Designing a minibinder against a GntR family regulator

The target is a GntR family transcriptional regulator from Bacteroidales.

Target sequence: MEFKTERPIYRQIADYCFARILAGEWPPGSRIPSVRELAVMMTVNTHTVLKAFEFLQSHGIIAPRRGMGFYLTDDAPQRIAATRREDFFSSTVPALAEEMRLLGITPDQLLEALAATTATVHN

Starting binder sequence: GITKEDVDEFLKTLENAADSDESIEEGKLVAIDMVEQTESDELAEEIKERFEKIVEEYEKRKNQ

Folding the sequences together gives this model.
């Protein structure tokens, strides 16, 4: 059975960039790898990387700098968090809700499980 | 291979992002890659034509 709701490749490229930024491998204000460099690193078409760059730029995470390529904006971490929150509510939550419906899981059952999971993580 | 849908998506992406010399330069490299990968002469010519129009429009805006 083939999965038909796979996340678009350009969003997976953006996720890769998010991870490098959040891990501190690409510090705020630094130059990021070029479209061609990322295409080689990730073994993807350059036009798909360009689409990821447009996505990152439209969300304020990267910006062009004259003669120097593309750089991380100062508030890139905050903008990544906002982008992930948007994706969580627009994609993750609906997918979870459908699984809960199929399995007959109630919101109270979910809240109880979340509380237990949160307590374990903090211990 | 490169499809008409890939070309349309690329050119639309570039139109949205064509606000700096850096964006145009990256777009040029992508356009060259796509032309080299396509087997269709008609599609290759379409890429070249539409990319040139995007550059012309950018240069007009830049010089105003």
């Amino acid at each position: 059975m083939e999965f038909k709701t796979e996340r678009p490749i350009y969003r997976q490229i953006a996720d890769y960039c998010f991870a490098r930024i959040l891990a501190g491998e690409w510090p705020p204000g630094s130059r990021i790898p070029s479209v061609r460099e990322l295409a080689v690193m990730m073994t993807v078409n350059t036009h798909t990387v360009l689409k990821a760059f447009e996505f990152l730029q439209s969300h304020g995470i990267i910006a062009p700098r004259r003669g120097m390529g593309f750089y991380l904006t100062d508030d890139a971490p905050q903008r990544i968090a906002a982008t992930r929150r948007e994706d969580f509510f627009s994609s993750t939550v609906p997918a979870l809700a459908e699984e809960m419906r199929l399995l007959g899981i109630t919101p109270d059952q979910l809240l109880e499980a979340l509380a237990a999971t949160t307590a374990t993580v903090h211990n | 291979g490169i499809t008409k849908e890939d070309v349309d998506e690329f050119l639309k992406t570039l139109e949205n992002a064509a606000d700096s010399d850096e964006s145009i330069e990256e777009g040029k490299l992508v356009a060259i890659d796509m032309v080299e990968q396509t087997e269709s002469d008609e599609l290759a010519e379409e890429i070249k034509e539409r990319f040139e129009k995007i550059v012309e429009e950018y240069e007009k805006r830049k010089n105003q």

All structures and binding effects described here are computed predictions, and none has been measured.

1. Q: What does Glu26Leu, in the binder's second helix, do? A: The modelled interface deteriorates sharply. Glu26 rests against the target's Val35, yet with leucine the binder cannot be placed reliably. A hydrophobic neighbour apparently does not make this a hydrophobic position.

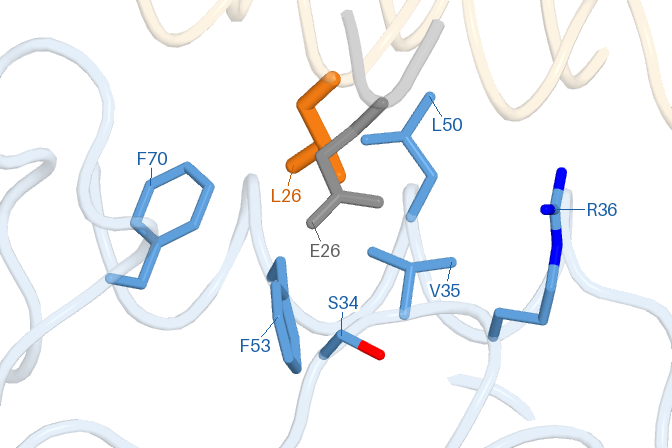
Glu26Leu near target Val35 and Phe70, with the old side chain gray, the new one orange and target residues blue. Each close-up shows one of several predicted models, with close polar atoms joined by dashes; only those that persist from model to model count as bonds in the text.

2. Q: How does Gln37Phe, further along that helix, fare? A: The modelled interface deteriorates. Gln37 only grazes the target's Asn45, and the phenylalanine design has no dependable placement. So slight a contact does not explain the loss.

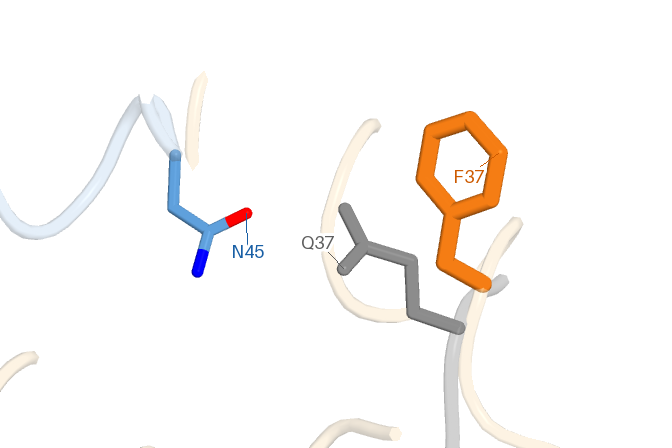
Gln37Phe beside target Asn45.

3. Q: What follows from Glu9Gln in the binder's first helix? A: A large deterioration of the modelled interface. Glu9 forms a salt bridge with the target's Lys51. Glutamine, similar in size but neutral, leaves the binding mode uncertain, suggesting that the charge matters.

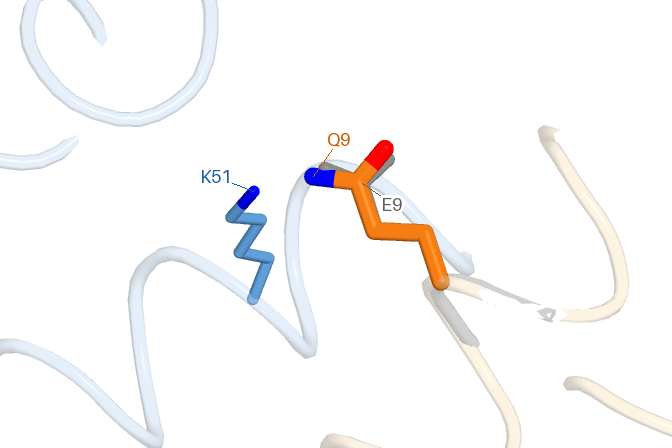
Glu9Gln, overlaid on the earlier pose, beside target Lys51.

4. Q: What about Leu29Asn in the second helix? A: The modelled interface improves greatly, and this design becomes the running best. Leucine only brushes the target's Arg36, whereas Asn29 lies against it and hydrogen-bonds to it through the binder's backbone. Binder Asp19 also gains a hydrogen bond to target Gln57, and binder Glu26 one to the backbone of target Val35. A neutral polar residue may let the helix settle closer.

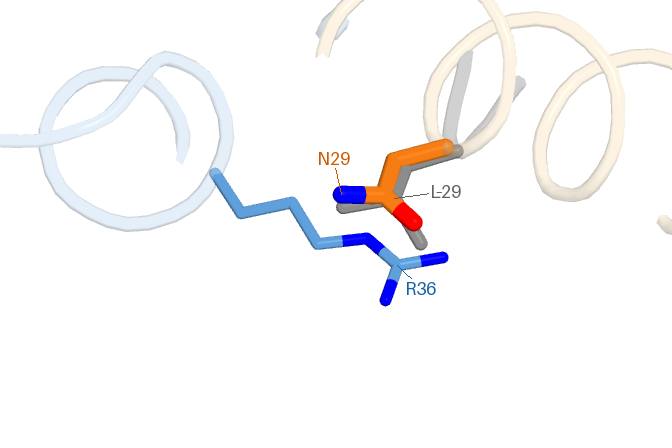
Leu29Asn beside target Arg36.

5. Q: With Asn29 carried forward, what does Glu26Met do? A: The modelled interface deteriorates severely. Glu26 touches the target's Val35 and Phe70 and hydrogen-bonds to the Val35 backbone. Methionine is a poor substitute in such a bond, which may be why no clear pose emerges.

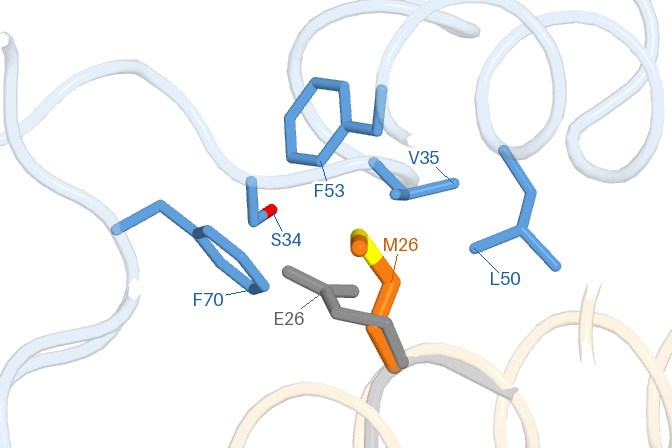
Glu26Met, overlaid on the earlier pose, near target Val35 and Phe70.

6. Q: How does Glu22Asp/Ser23Gln, early in the second helix, turn out? A: It makes the modelled interface deteriorate greatly. Glu22 nestles among the target's Pro64, Arg65, Arg66, Gly69 and Phe70 and hydrogen-bonds to the Gly67 backbone, while Ser23 skims target Gln57 and Phe70. The new design's placement is uncertain. Aspartate may be too short, but the swaps cannot be judged separately.

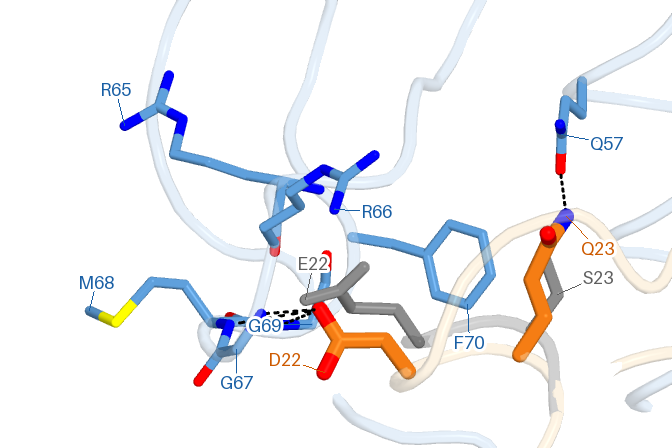
Glu22Asp/Ser23Gln near target Gln57, Arg66, Gly67 and Phe70.

7. Q: What is the effect of Thr13Asn in the first helix? A: The modelled interface deteriorates steeply. Threonine sits against the target's Leu50, Lys51 and Glu54, while asparagine only grazes the latter two. Binder Asn16 also parts from target Glu54, and binder Glu26 loses its hydrogen bond to target Val35. Threonine's branched shape and methyl group probably fit here more snugly.

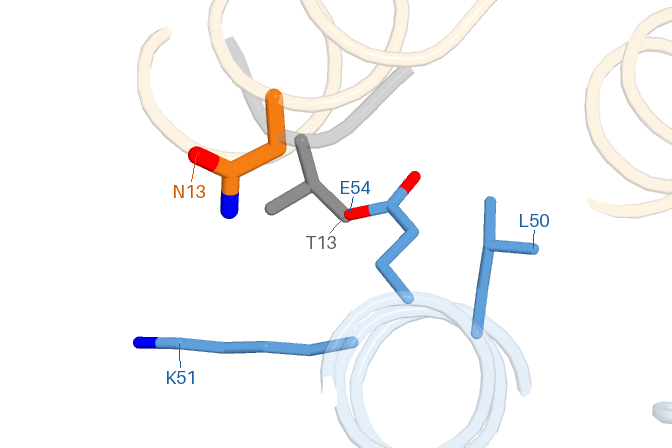
Thr13Asn near target Leu50, Lys51 and Glu54.

8. Q: What happens with Ile32Tyr/Asp33Leu in the second helix? A: The modelled interface deteriorates heavily, and the binder adopts a different pose. Asp33 has a salt bridge to the target's Arg36 and a hydrogen bond to its Thr46; Leu33 instead meets target Glu54 and Phe70. Ile32 brushes Arg36, while Tyr32 finds no lasting partner. Losing the aspartate is a plausible cause, though neither swap is tested alone.

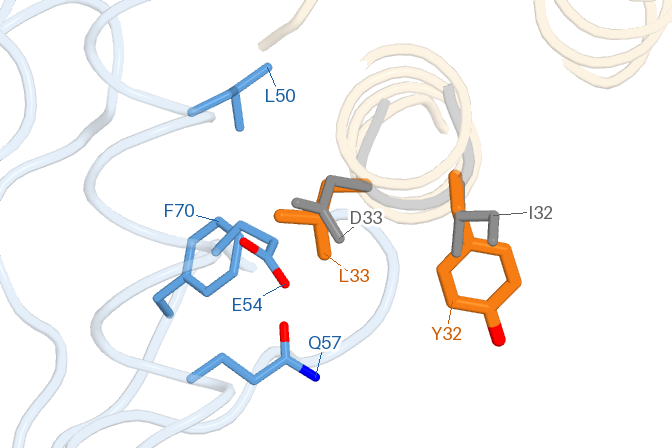
Ile32Tyr/Asp33Leu, with the old binder overlaid on the new pose, near target Glu54 and Phe70.

9. Q: What does Ser20Asn, in the binder's loop, bring? A: The modelled interface improves, and the swap joins Asn29 in the running best. Asparagine keeps serine's contact with the target's Pro64 and adds a hydrogen bond to its Gln57, probably through longer reach. Binder Ser23 also gains a hydrogen bond to Gln57, while binder Asp19 loses its own.

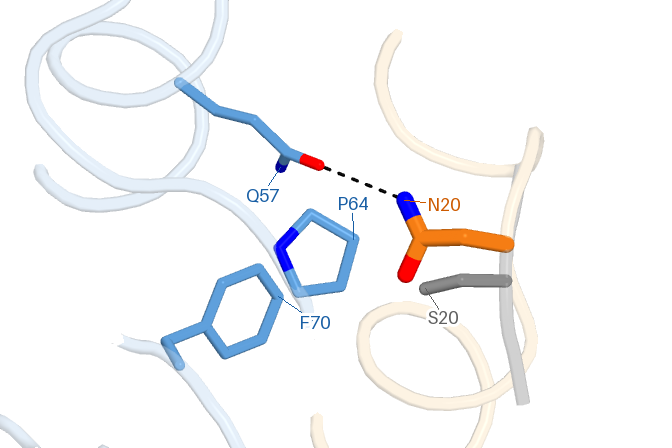
Ser20Asn near target Gln57 and Pro64.

10. Q: How does Glu9Gln fare on this running best? A: Again the modelled interface deteriorates sharply. The neutral amide cannot form the salt bridge to the target's Lys51, and no trustworthy pose results, strengthening the case for a negative charge here.

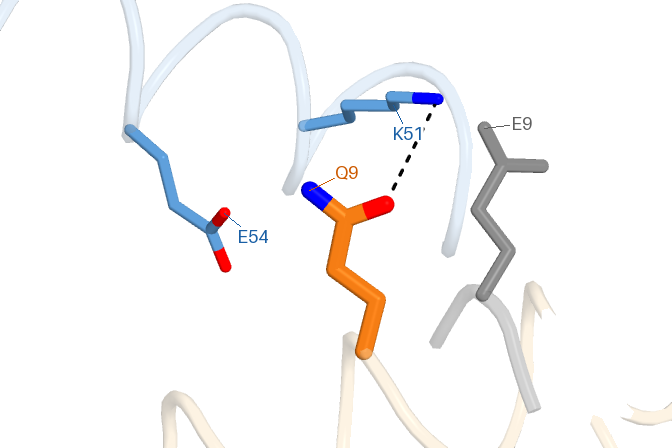
Glu9Gln near target Lys51 and Glu54.

11. Q: What comes of Asn20His/Ser23Asp, where the loop meets the second helix? A: A severe deterioration of the modelled interface. Both original residues hydrogen-bond to the target's Gln57, and the new design cannot be positioned with confidence. A bulkier ring, an added charge or both may upset those bonds.

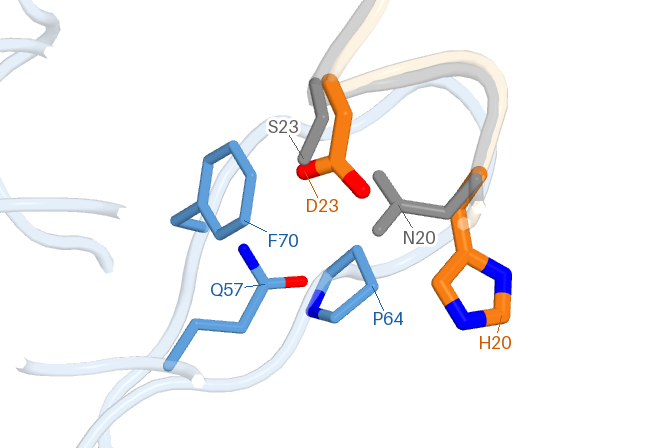
Asn20His/Ser23Asp, overlaid on the earlier pose, near target Gln57 and Pro64.

12. Q: And Asn29Glu/Asp33Glu in the second helix? A: The modelled interface deteriorates greatly as the pose shifts. Glu29 loses asparagine's hold on the target's Arg36 and hardly meets it. Glu33 keeps the hydrogen bond to target Thr46 but not the Arg36 salt bridge. Binder Glu22 also leaves target Arg66, and binder Glu26 loses its hydrogen bond to target Val35. Near the arginine, geometry seems to matter as well as charge.

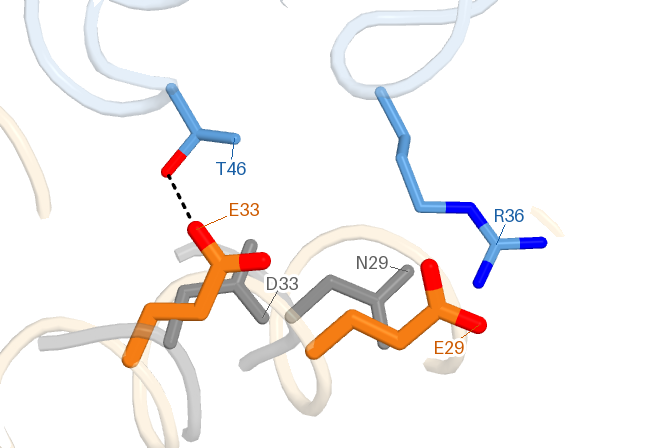
Asn29Glu/Asp33Glu near target Arg36 and Thr46.

13. Q: What does Thr13Asn do now that Asn20 is present? A: Once more, the modelled interface deteriorates by a wide margin. Threonine's fit against the target's Leu50, Lys51 and Glu54 gives way to an unresolved binding mode. The more polar amide seems ill suited to this patch.

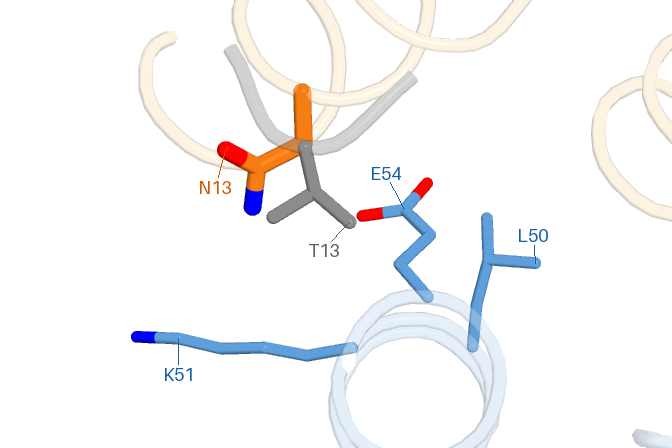
Thr13Asn beside target Leu50, Lys51 and Glu54.

14. Q: How does Ser23Met/Ile32Glu, in the second helix, turn out? A: The modelled interface improves, and both swaps enter the running best. Met23 trades serine's hydrogen bond for packing against the target's Phe53, Gln57 and Phe70, and Glu32 turns a faint contact with target Arg36 into a salt bridge. The binder's Leu14 now reaches target Leu50, its Ala17 backbone hydrogen-bonds to Gln57, and its Asn29 side chain bonds to Arg36, although its Asn16 leaves target Glu54. Both swaps look chemically apt, but neither can take the credit alone.

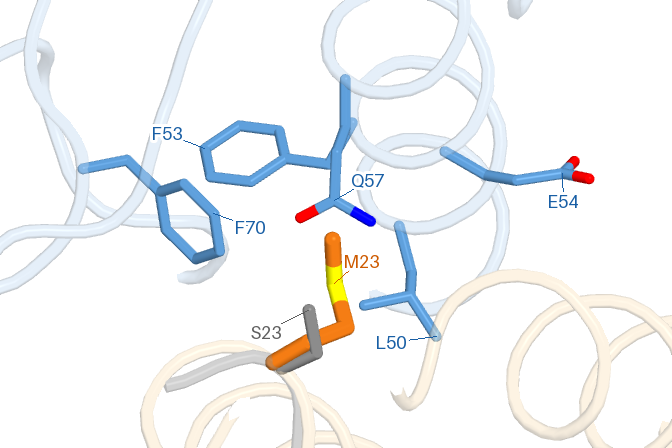
Ser23Met near target Phe53, Gln57 and Phe70.

15. Q: What follows from Glu26Phe in that helix? A: The modelled interface deteriorates drastically, with no reliable pose. Like leucine and methionine, phenylalanine lacks glutamate's carboxylate, which here hydrogen-bonds to the backbone of the target's Val35. Nonpolar bulk appears unable to replace it.

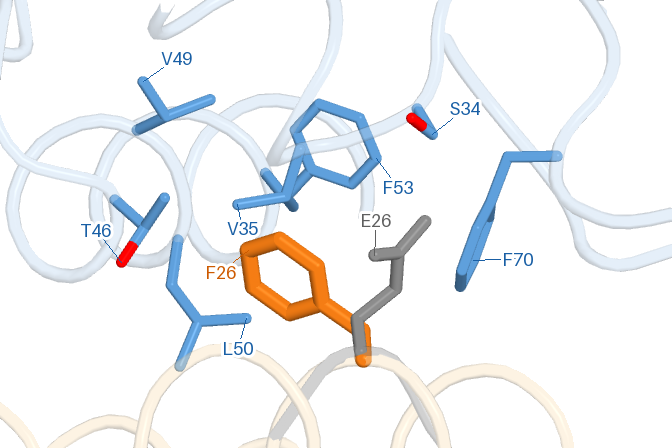
Glu26Phe, overlaid on the earlier pose, near target Val35, Phe53 and Phe70.

16. Q: What about Asn29Gln, a turn further along? A: The modelled interface is essentially unchanged, and the running best keeps Asn29. Gln29 still lies against the target's Arg36 and bonds to it through the binder's backbone. The side-chain hydrogen bond disappears, so it probably contributes little.

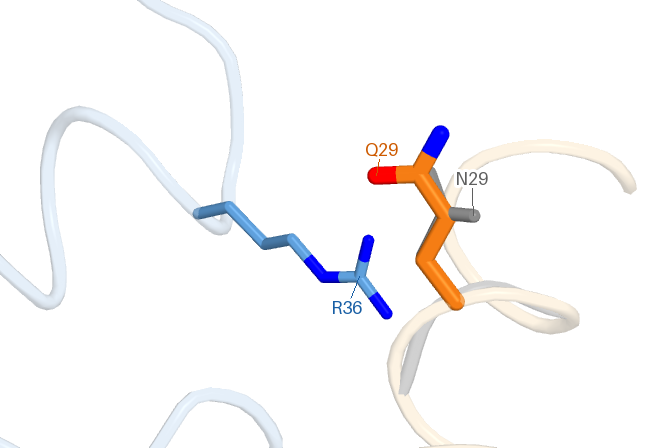
Asn29Gln beside target Arg36.

17. Q: What does Thr13Ile/Asp33Gln, spanning the first and second helices, do? A: It causes a large deterioration of the modelled interface. Ile13 touches the target's Leu50 and Lys51 but no longer its Glu54. Gln33 retains the bond to target Thr46 but loses the salt bridge to target Arg36. Binder Glu9 and Leu14 lose packing, and binder Asp19 replaces Ala17 in bonding to target Gln57. Either swap could be responsible.

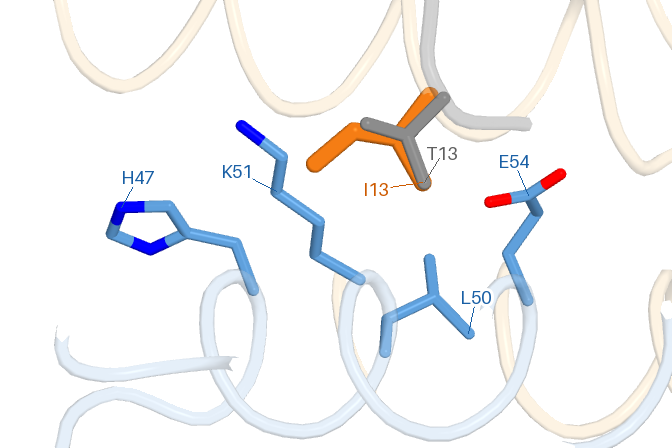
Thr13Ile near target Leu50, Lys51 and Glu54.

18. Q: How does Asp19Tyr/Met23Tyr, in the loop and second helix, fare? A: The modelled interface deteriorates. Neither residue at position 19 holds a stable contact. Tyr23 keeps the target's Phe53 and Phe70, exchanges its Gln57 for Leu50 and Glu54, and hydrogen-bonds to the Leu50 backbone. However, binder Thr13 and Leu14 lose Leu50, and binder Ala17 loses its bond to Gln57. The ring may crowd out its neighbours, though its effect is not isolated.

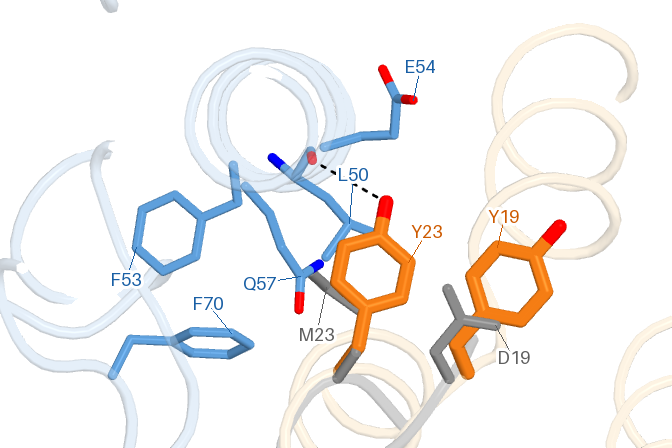
Asp19Tyr/Met23Tyr with target Leu50, Phe53, Glu54 and Phe70.

The best design overall carries Ser20Asn/Ser23Met/Leu29Asn/Ile32Glu, and its confidently modelled interface improves greatly on the start.

Final binder sequence: GITKEDVDEFLKTLENAADNDEMIEEGKNVAEDMVEQTESDELAEEIKERFEKIVEEYEKRKNQ

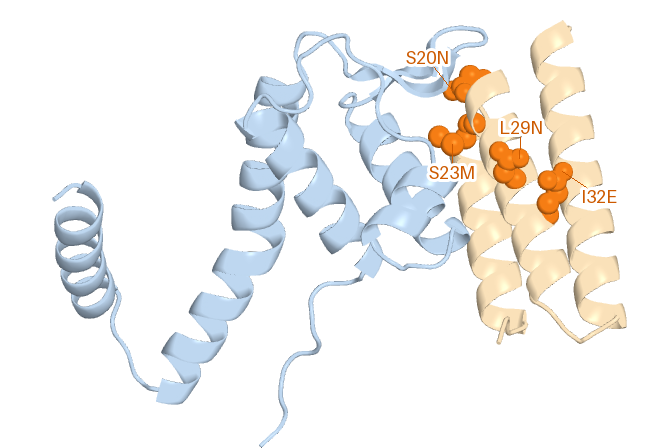
The final complex, with the target pale blue, the binder pale orange and side chains that differ from the start as orange spheres.

Against this target, the predictions favor precisely placed acidic side chains: binder Glu9 at target Lys51, Glu26 at the target's Val35 backbone and, on evidence from paired swaps only, Glu22 at the target's Gly67 loop and Glu32 and Asp33 at its Arg36. They favor neutral amides too, with binder Asn20 reaching target Gln57 and asparagine or glutamine at binder position 29. For packing, they favor compact Thr13 against target Leu50 and, tested only alongside Glu32, flexible Met23 against target Phe53 and Phe70. Binder Phe10, Val30 and Met34 cover the area around target His47 but are never varied.

The predictions disfavor nonpolar residues at binder position 26, glutamine at 9, asparagine at 13 and phenylalanine at 37. Every design that replaces Glu22 or Asp33 also has a much poorer modelled interface, even when the charge is kept, so side-chain length appears worth preserving at both.